# Engineering an antibody Fv against an anti-sigma factor antagonist

The starting design is an antibody Fv modelled against an anti-sigma factor antagonist from Bacteroidota.

Target: MKYQTELKDNILYIRLEGDLIAGADTQQMIDSVDDMQEGNVLLCAVDLSNVRFMDSSGMGVLVSLLTKFRNRGGELVLIKPSDHIRKLLIVTKLNAIFTIAENDDFAAQFLKESTY

Starting design: VH: EVQLLESGGGLVQPGGSLRLSCAASGFTFSKYSMSWVRQAPGKGLEWVSSIRRDGDRAYYADSVKGRFTISRDNSKNTLYLQMNSLRAEDTAVYYCARNSPNGYTANGALAVWGQGTTVTVSS VL: QAVLTQPASLSASPGASASLTCTLRSGDSVRDYSIYWYQQKPGSPPQYLLRYFSDSDKQQGSGVPSRFSGSKDASANAGILLISGLQSEDEADYYCMIGQLTERVFGGGTKLTVL

A model of the two together, with the target as the first chain:
């Protein structure tokens, strides 16, 4: 799994590619998010548009990220999950806690409305 | 002027039911998630329930799950709490509170509060 | 074990400072949470005071004087509300709160007396 991060308009975008499965690369990504959060980064968008596959350990990574932003008073959205990933979120009832955005503009609008 | 006004409190016997209302004015109600918070006489604050701005998801404290139902009517700018199977420990002042605009969960401050409505559950 | 623990009461003199603590249970680290603070006077609803996560990530409530400030004591696993220059109108109940995913949790409250 590859990832890229971009801070734009006080939103941390995390662009994921490949298979989302917990491992050393996902732990490194989580650690880098912690470093970035020492600033005033309350808002996150995780781009799943290039994620082909995700298992239960990968869902745990997404929940861990959501928790980091929400516990400090921020928010996290998922961008463009595939139909397969959407069904996984429904079956696991994680669709109750995540918001799905169809594009960056929706994500940005939603996130900016989530805090002061 | 932003206002939240609760109503529908009263005296009810154990096992009874009551429906609380919270009338919102001075802001775009449909942009905000909403919460109920209660306070028993001489006691602290207890979060009861929250509902997302669309009304599509609702969350409850364990002490009220299965007995209370939060709902909203955005066309009437009104939040509701249906309370069933009431118990003596449900006796409290019930406050309506406004969450952040997109607070689909527990994020954000409860920055706007109503004056509360009193529910007394007693034989 | 309660999620958030606050002392039941605290007294301080006018003009002095009061330090109100909000201790998280073991298993939850104060480092990971924004701590929200509320003031409640008798017969009135609570009023939002401030949120504190870190010195670079905090928010003062609308109209709340700067003598109210937040901090954390990591060794005590506690959020702290500091009220400096105490005034008689600061006599009130003070509650801390955190969010945990979809829920909100309040502390038991501290009654501050200004003597």
């Amino acid at each position: 799994m590859k990832y890229q991060t971009e801070l734009k308009d006080n939103i941390l975008y995390i662009r994921l590619e490949g298979d989302l499965i917990a491992g050393a690369d996902t732990q490194q990504m989580i650690d880098s998010v912690d470093d970035m959060q020492e600033g005033n980064v309350l808002l996150c968008a995780v781009d799943l548009s290039n994620v082909r596959f995700m298992d239960s350990s990968g869902m745990g990574v997404l929940v861990s990220l959501l928790t980091k932003f929400r516990n400090r008073g921020g928010e996290l959205v998922l961008i463009k999950p595939s139909d397969h990933i959407r069904k996984l979120l429904i079956v696991t009832k994680l669709n109750a806690i995540f918001t799905i955005a169809e594009n960056d503009d929706f994500a940005a609008q939603f996130l900016k409305e989530s805090t002061y | 002027e932003v206002q939240l006004l609760e109503s529908g409190g009263g005296l009810v016997q154990p096992g009874g039911s009551l429906r609380l209302s919270c009338a919102a004015s001075g802001f775009t109600f449909s942009k905000y998630s909403m919460s109920w918070v209660r306070q028993a006489p001489g006691k602290g604050l207890e979060w009861v329930s929250s509902i997302r701005r669309d009304g599509d998801r609702a969350y409850y404290a364990d002490s009220v799950k299965g007995r209370f139902t939060i709902s909203r009517d955005n066309s009437k700018n009104t939040l509701y709490l249906q309370m069933n199977s009431l118990r003596a420990e449900d006796t409290a002042v019930y406050y309506c509170a406004r969450n952040s605009p997109n607070g689909y969960t527990a994020n954000g401050a409860l920055a706007v509060w109503g004056q509360g409505t009193t529910v007394t559950v007693s034989s | 074990q309660a999620v958030l623990t606050q002392p039941a009461s605290l007294s301080a003199s006018p003009g002095a400072s009061a330090s109100l603590t909000c201790t998280l249970r073991s298993g939850d680290s104060v480092r990971d949470y924004s701590i929200y603070w509320y003031q409640q006077k008798p017969g009135s609803p609570p009023q939002y005071l401030l949120r504190y996560f870190s010195d670079s990530d905090k928010q003062q409530g609308s109209g709340v004087p700067s003598r109210f400030s937040g901090s954390k004591d990591a060794s005590a696993n506690a959020g702290i509300l500091l009220i400096s220059g105490l005034q008689s109108e600061d006599e009130a109940d003070y509650y801390c709160m955190i969010g945990q995913l979809t829920e909100r949790v309040f502390g038991g409250g501290t009654k501050l007396t200004v003597l």

Numbering runs sequentially along each chain. VL Y33, S34, F53 and D57 gather around target helix residues N71 and R72, while VL L101 and T102 rest on target L66 and I97. VH R57 and Y59 hydrogen-bond to the target backbone around A96, and VH R53, N102 and Y104 meet the target's C-terminal helix.

All structures and effects on binding described here are computed, not measured in a laboratory.

## 1. VH N102I/A109S

VH N102I/A109S leaves this binder's predicted affinity about the same. VH N102 lies against target F110, E113 and S114, with a backbone hydrogen bond to E113; isoleucine keeps only the S114 contact. VH A109 grazes target Y116, whereas serine finds no lasting partner. A new bond from VH R57 to the target F98 backbone may offset these losses. The starting design remains the parent sequence, the best so far.

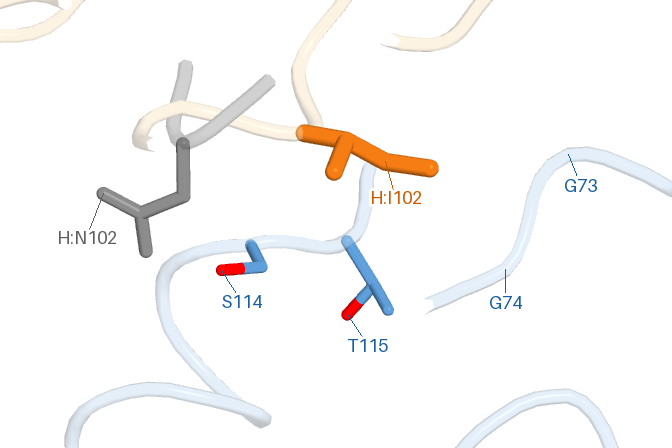
VH N102I near target G73, G74, S114 and T115, with the old binder overlaid on the new pose (old side chain gray, new orange, target blue). The close-ups each come from a single predicted structure, whose polar contacts are dashed; the description keeps to bonds found in a majority of the models.

## 2. VH N107Q

VH N107Q seems to enhance predicted affinity. In CDR-H3, the asparagine only skims target R70, G73 and G74. Glutamine hydrogen-bonds to the target G74 backbone and to E75, against which it also packs. Its extra methylene probably brings the amide within reach of these partners. This variant becomes the parent sequence.

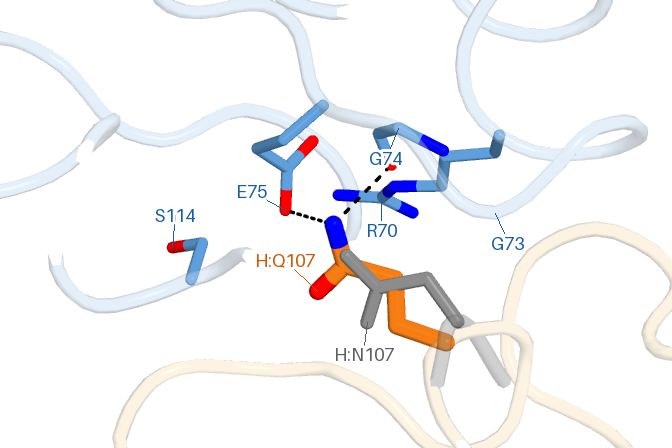
VH N107Q with target R70, G73, G74, E75 and S114.

## 3. VH R52N

A look at VH R52N suggests that it hurts modelled binding. The CDR-H2 arginine makes marginal contact with target T99, and asparagine makes none that persists. Elsewhere, VH N102 loses hydrogen bonds to target F110 and E113, so the arginine may help indirectly by positioning nearby loops. The change is discarded.

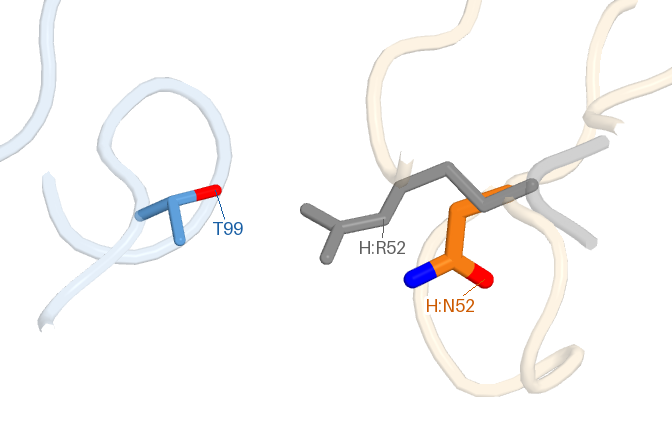
VH R52N beside target T99.

## 4. VH P101R and VL G99L

With VH P101R and VL G99L, predicted affinity for the target improves. VL G99 hardly reaches target N71, but leucine supplies a nonpolar side chain that lies against target Y116. VH position 101 stays peripheral, brushing target S114 instead of E113 and T115. The pose shifts, and VH S33 gains hydrogen bonds to target S114 and Y116. A closer hold on the target's C-terminus may explain the gain, though neither change is tested alone. Both enter the parent sequence.

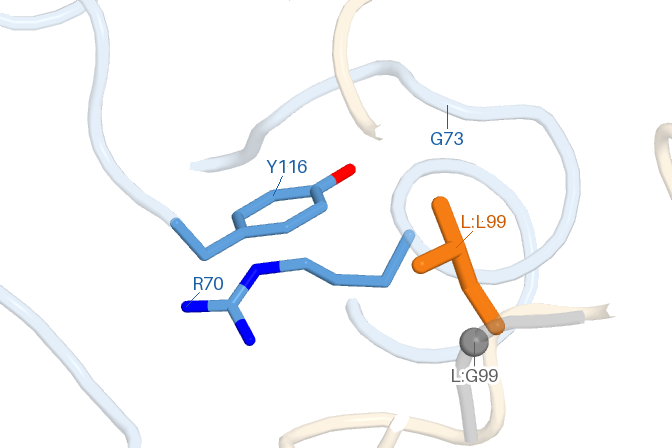
VL G99L with target R70, G73 and Y116.

## 5. VH Y104V and VL Q100D

VH Y104V with VL Q100D is a predicted regression from the parent sequence. VH Y104 now leans on target N10, while the smaller valine only grazes target N10, N40 and L42. VL position 100 scarcely meets target N71 in either form. Lost aromatic packing is a plausible cause, but the added negative charge could also matter. Neither change is kept.

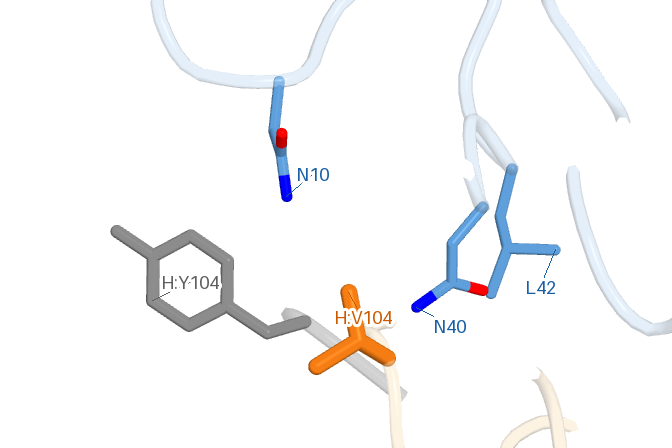
VH Y104V with target N10, N40 and L42.

## 6. VH N102I and VL F53W

The effect of VH N102I with VL F53W is to lower computed affinity. VH N102 hydrogen-bonds to the target backbone at L111 and E113. Isoleucine instead sits against target G74, E75, S114 and Y116, bonding to S114 through its backbone, and VH S33 loses its bonds to target S114 and Y116. VL W53 covers target R72 as phenylalanine does. The rearranged hydrogen bonds may be responsible, although the bulkier ring cannot be excluded. The parent sequence stands.

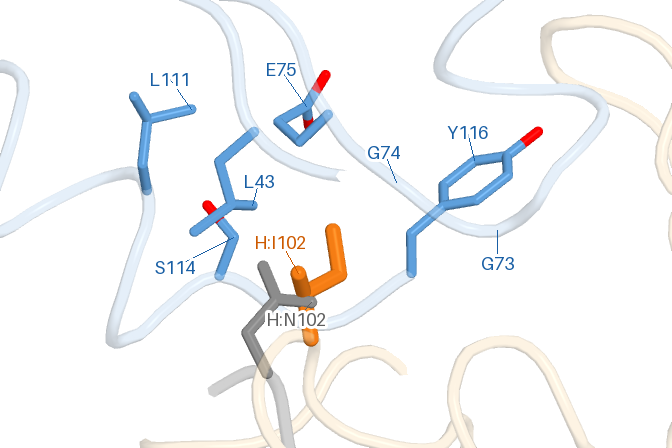
VH N102I among target residues including G74, E75, L111, S114 and Y116.

## 7. VH N102D and VL S34P

VH N102D with VL S34P seems to diminish predicted affinity. VH D102 loses asparagine's hold on target L111 to E113, perhaps repelled by the glutamate. VL P34 still touches target R72 but lacks serine's hydrogen bonds to the target N71 and R72 backbone, as expected for a residue with neither a backbone NH nor a hydroxyl. Both changes are dropped.

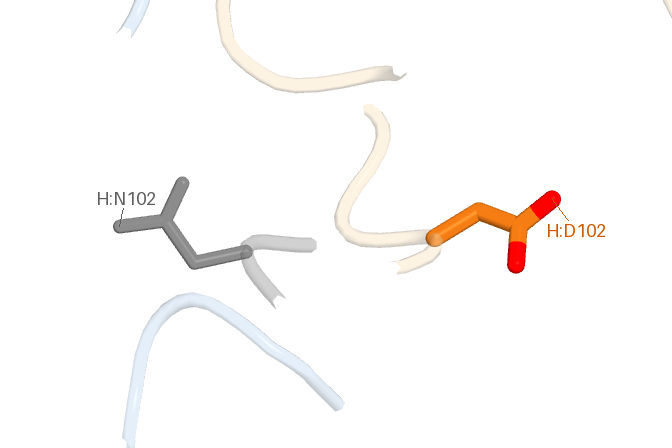
VH N102D, with the old binder overlaid on the new pose and no target residue near enough to draw.

## 8. VH Y59I and VL S34Y

On inspection, VH Y59I with VL S34Y appears to hurt modelled binding severely. VL Y34 stays against target R72 and bonds to target N40, but gives up serine's backbone bonds. VH position 59 moves from the fringe of target R70 and A96 onto target Y116 as the pose shifts. Tyrosine may be too large for serine's place, though either change could drive the movement. The parent sequence is retained.

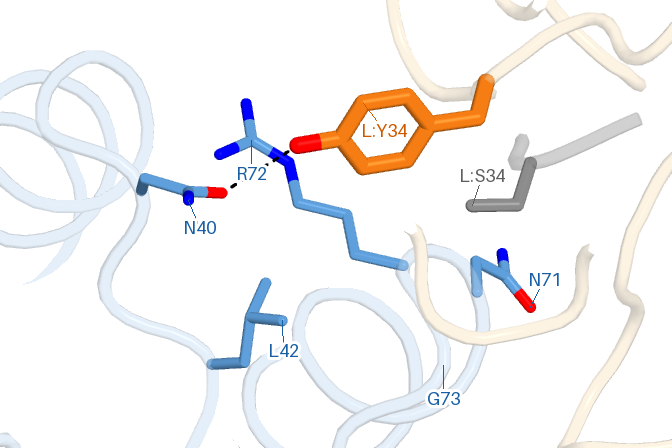
VL S34Y with target N40, L42, N71, R72 and G73.

## 9. VH N99D and VL L101I

After VH N99D and VL L101I, predicted affinity is improved. VL I101 preserves leucine's packing against target L66 and its backbone bonds to target R70 and N71, and also reaches target I97. Its branching may suit this hydrophobic patch better. VH D99 surrenders asparagine's bonds to target S114 and Y116, yet in the shifted pose VH K31 forms a salt bridge with target E113 and VH R101 settles against target Y116. The credit cannot be divided, and both changes join the parent sequence.

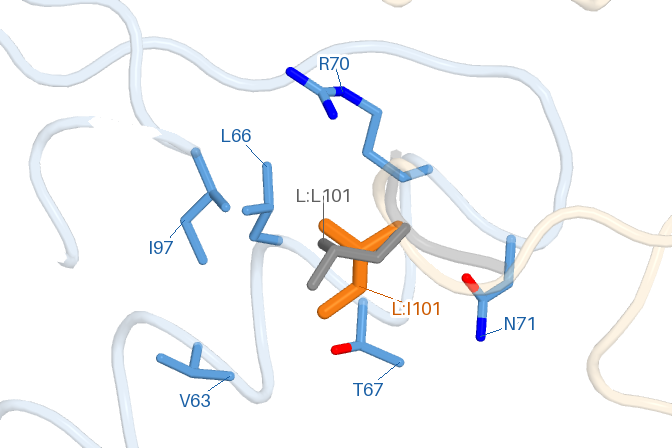
VL L101I with target V63, L66, T67, R70, N71 and I97.

## 10. VH A106S and VL Y33H

VH A106S with VL Y33H marks a large regression in computed binding. VH A106 shares a backbone hydrogen bond with target G73, which vanishes with serine, as does the bond from VH G103 to target E75. VL H33 contacts target N71 just as tyrosine does. The losses suggest a disturbed CDR-H3 conformation, without establishing which change causes it. Neither is carried forward.

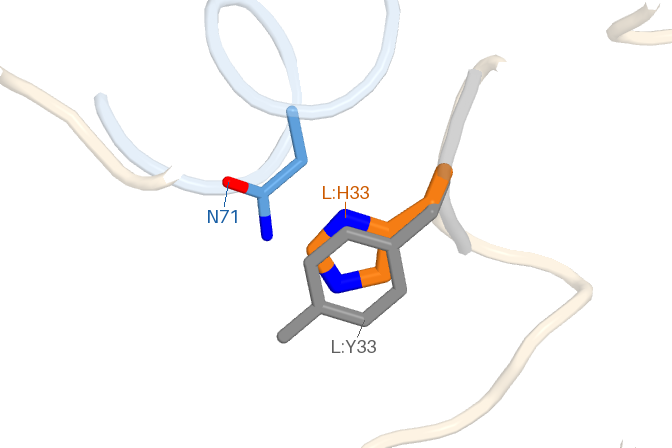
VL Y33H beside target N71.

## 11. VL F53S/S56R

What VL F53S/S56R does to this binder is sharply lower its predicted affinity. VL F53 lies against target R72, which serine can hardly reach. VL S56 hydrogen-bonds to target N40, whereas arginine merely brushes target E38 and N40. CDR-L2 thus appears to lose both its packing surface and a close polar fit. The parent sequence is unchanged.

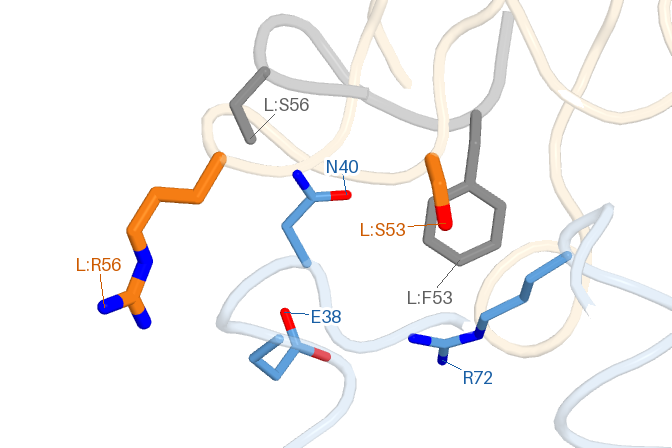
VL F53S/S56R with target E38, N40 and R72.

## 12. VH Y104L

VH Y104L seems to diminish predicted affinity greatly. In the current parent sequence, the tyrosine nestles among target L42, L43, G74, E75, S114 and T115. Leucine holds no stable contact, and neighboring VH N102 and G103 lose hydrogen bonds. Hydrophobicity alone apparently cannot replace the broad, flat ring. The change is rejected.

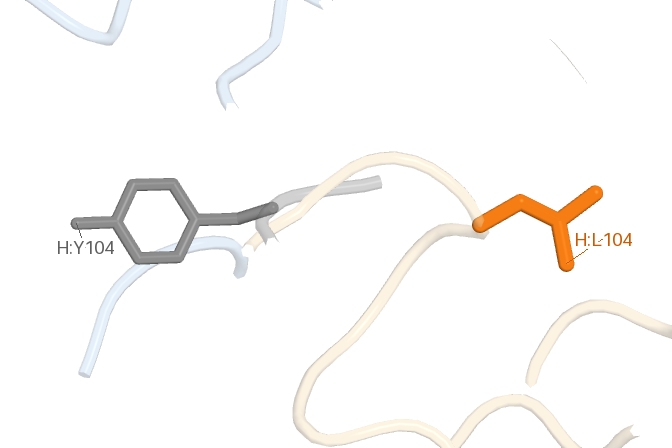
VH Y104L, with the old binder superimposed on the new pose and no target residue within drawing range.

## 13. VH Y104R

A look at VH Y104R points to much weaker modelled binding. Arginine keeps none of tyrosine's contacts, the pose moves, and VH K31 and R53 lose their salt bridges to target E113. A long, charged side chain probably fits this partly nonpolar site poorly. Tyrosine stays.

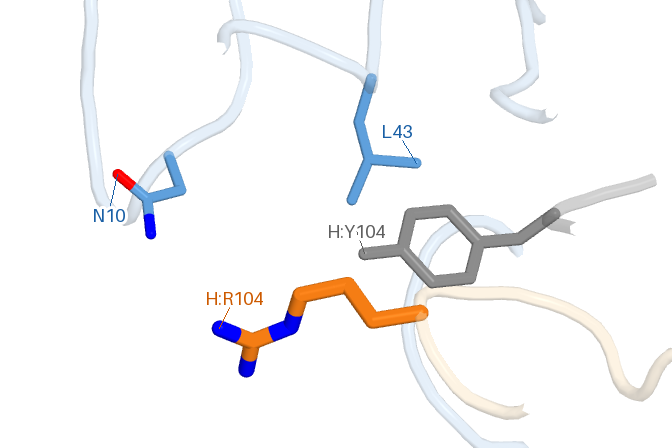
VH Y104R near target N10 and L43, with the old binder overlaid on the new pose.

## 14. VH N102K and VL I101L

With VH N102K and VL I101L, expected affinity worsens greatly. VH N102 rests on target F110 and S114 and hydrogen-bonds to the latter; lysine makes no lasting contact. Restoring VL L101 retains target L66 and N71 but forfeits the I97 packing and R70 bond. Both sites lose contacts, so both changes may contribute. Neither is adopted.

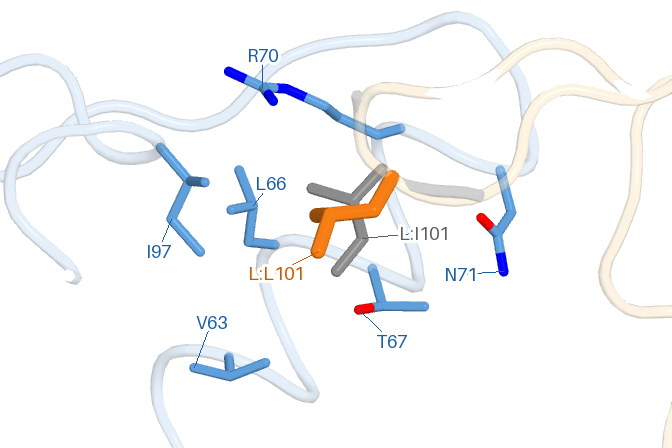
VL I101L with target V63, L66, T67, R70, N71 and I97.

## The resulting design

The best design is variant 9, carrying VH N99D/P101R/N107Q and VL G99L/L101I. Its modelled interface is confident, and it is predicted to bind far better than the start.

Final design: VH: EVQLLESGGGLVQPGGSLRLSCAASGFTFSKYSMSWVRQAPGKGLEWVSSIRRDGDRAYYADSVKGRFTISRDNSKNTLYLQMNSLRAEDTAVYYCARDSRNGYTAQGALAVWGQGTTVTVSS VL: QAVLTQPASLSASPGASASLTCTLRSGDSVRDYSIYWYQQKPGSPPQYLLRYFSDSDKQQGSGVPSRFSGSKDASANAGILLISGLQSEDEADYYCMILQITERVFGGGTKLTVL

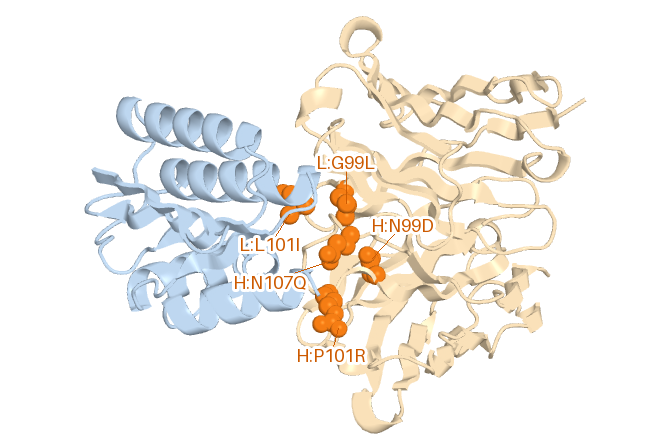
The final complex, with the target pale blue, the binder pale orange and side chains that differ from the start as orange spheres.

## What this target wants

In VH, the predictions favor a CDR-H3 that bonds through its backbone to target G73 and E75 and presents tyrosine at position 104. Single changes support VH Y104, the longer amide of Q107, and R52 despite its sparse contacts. Basic VH K31 and R53 complement target E113.

In VL, where the evidence comes from paired changes, they favor small polar S34 and S56 against target N71, R72 and N40, aromatic F53 and acidic D57 at target R72 (the latter never varied), and branched, hydrophobic I101 on target L66 and I97.

The predictions argue against aliphatic or basic replacements for VH Y104. More tentatively, they disfavor charge at VH 102, proline or bulk at VL 34, VL F53S/S56R, and VH A106S combined with VL Y33H.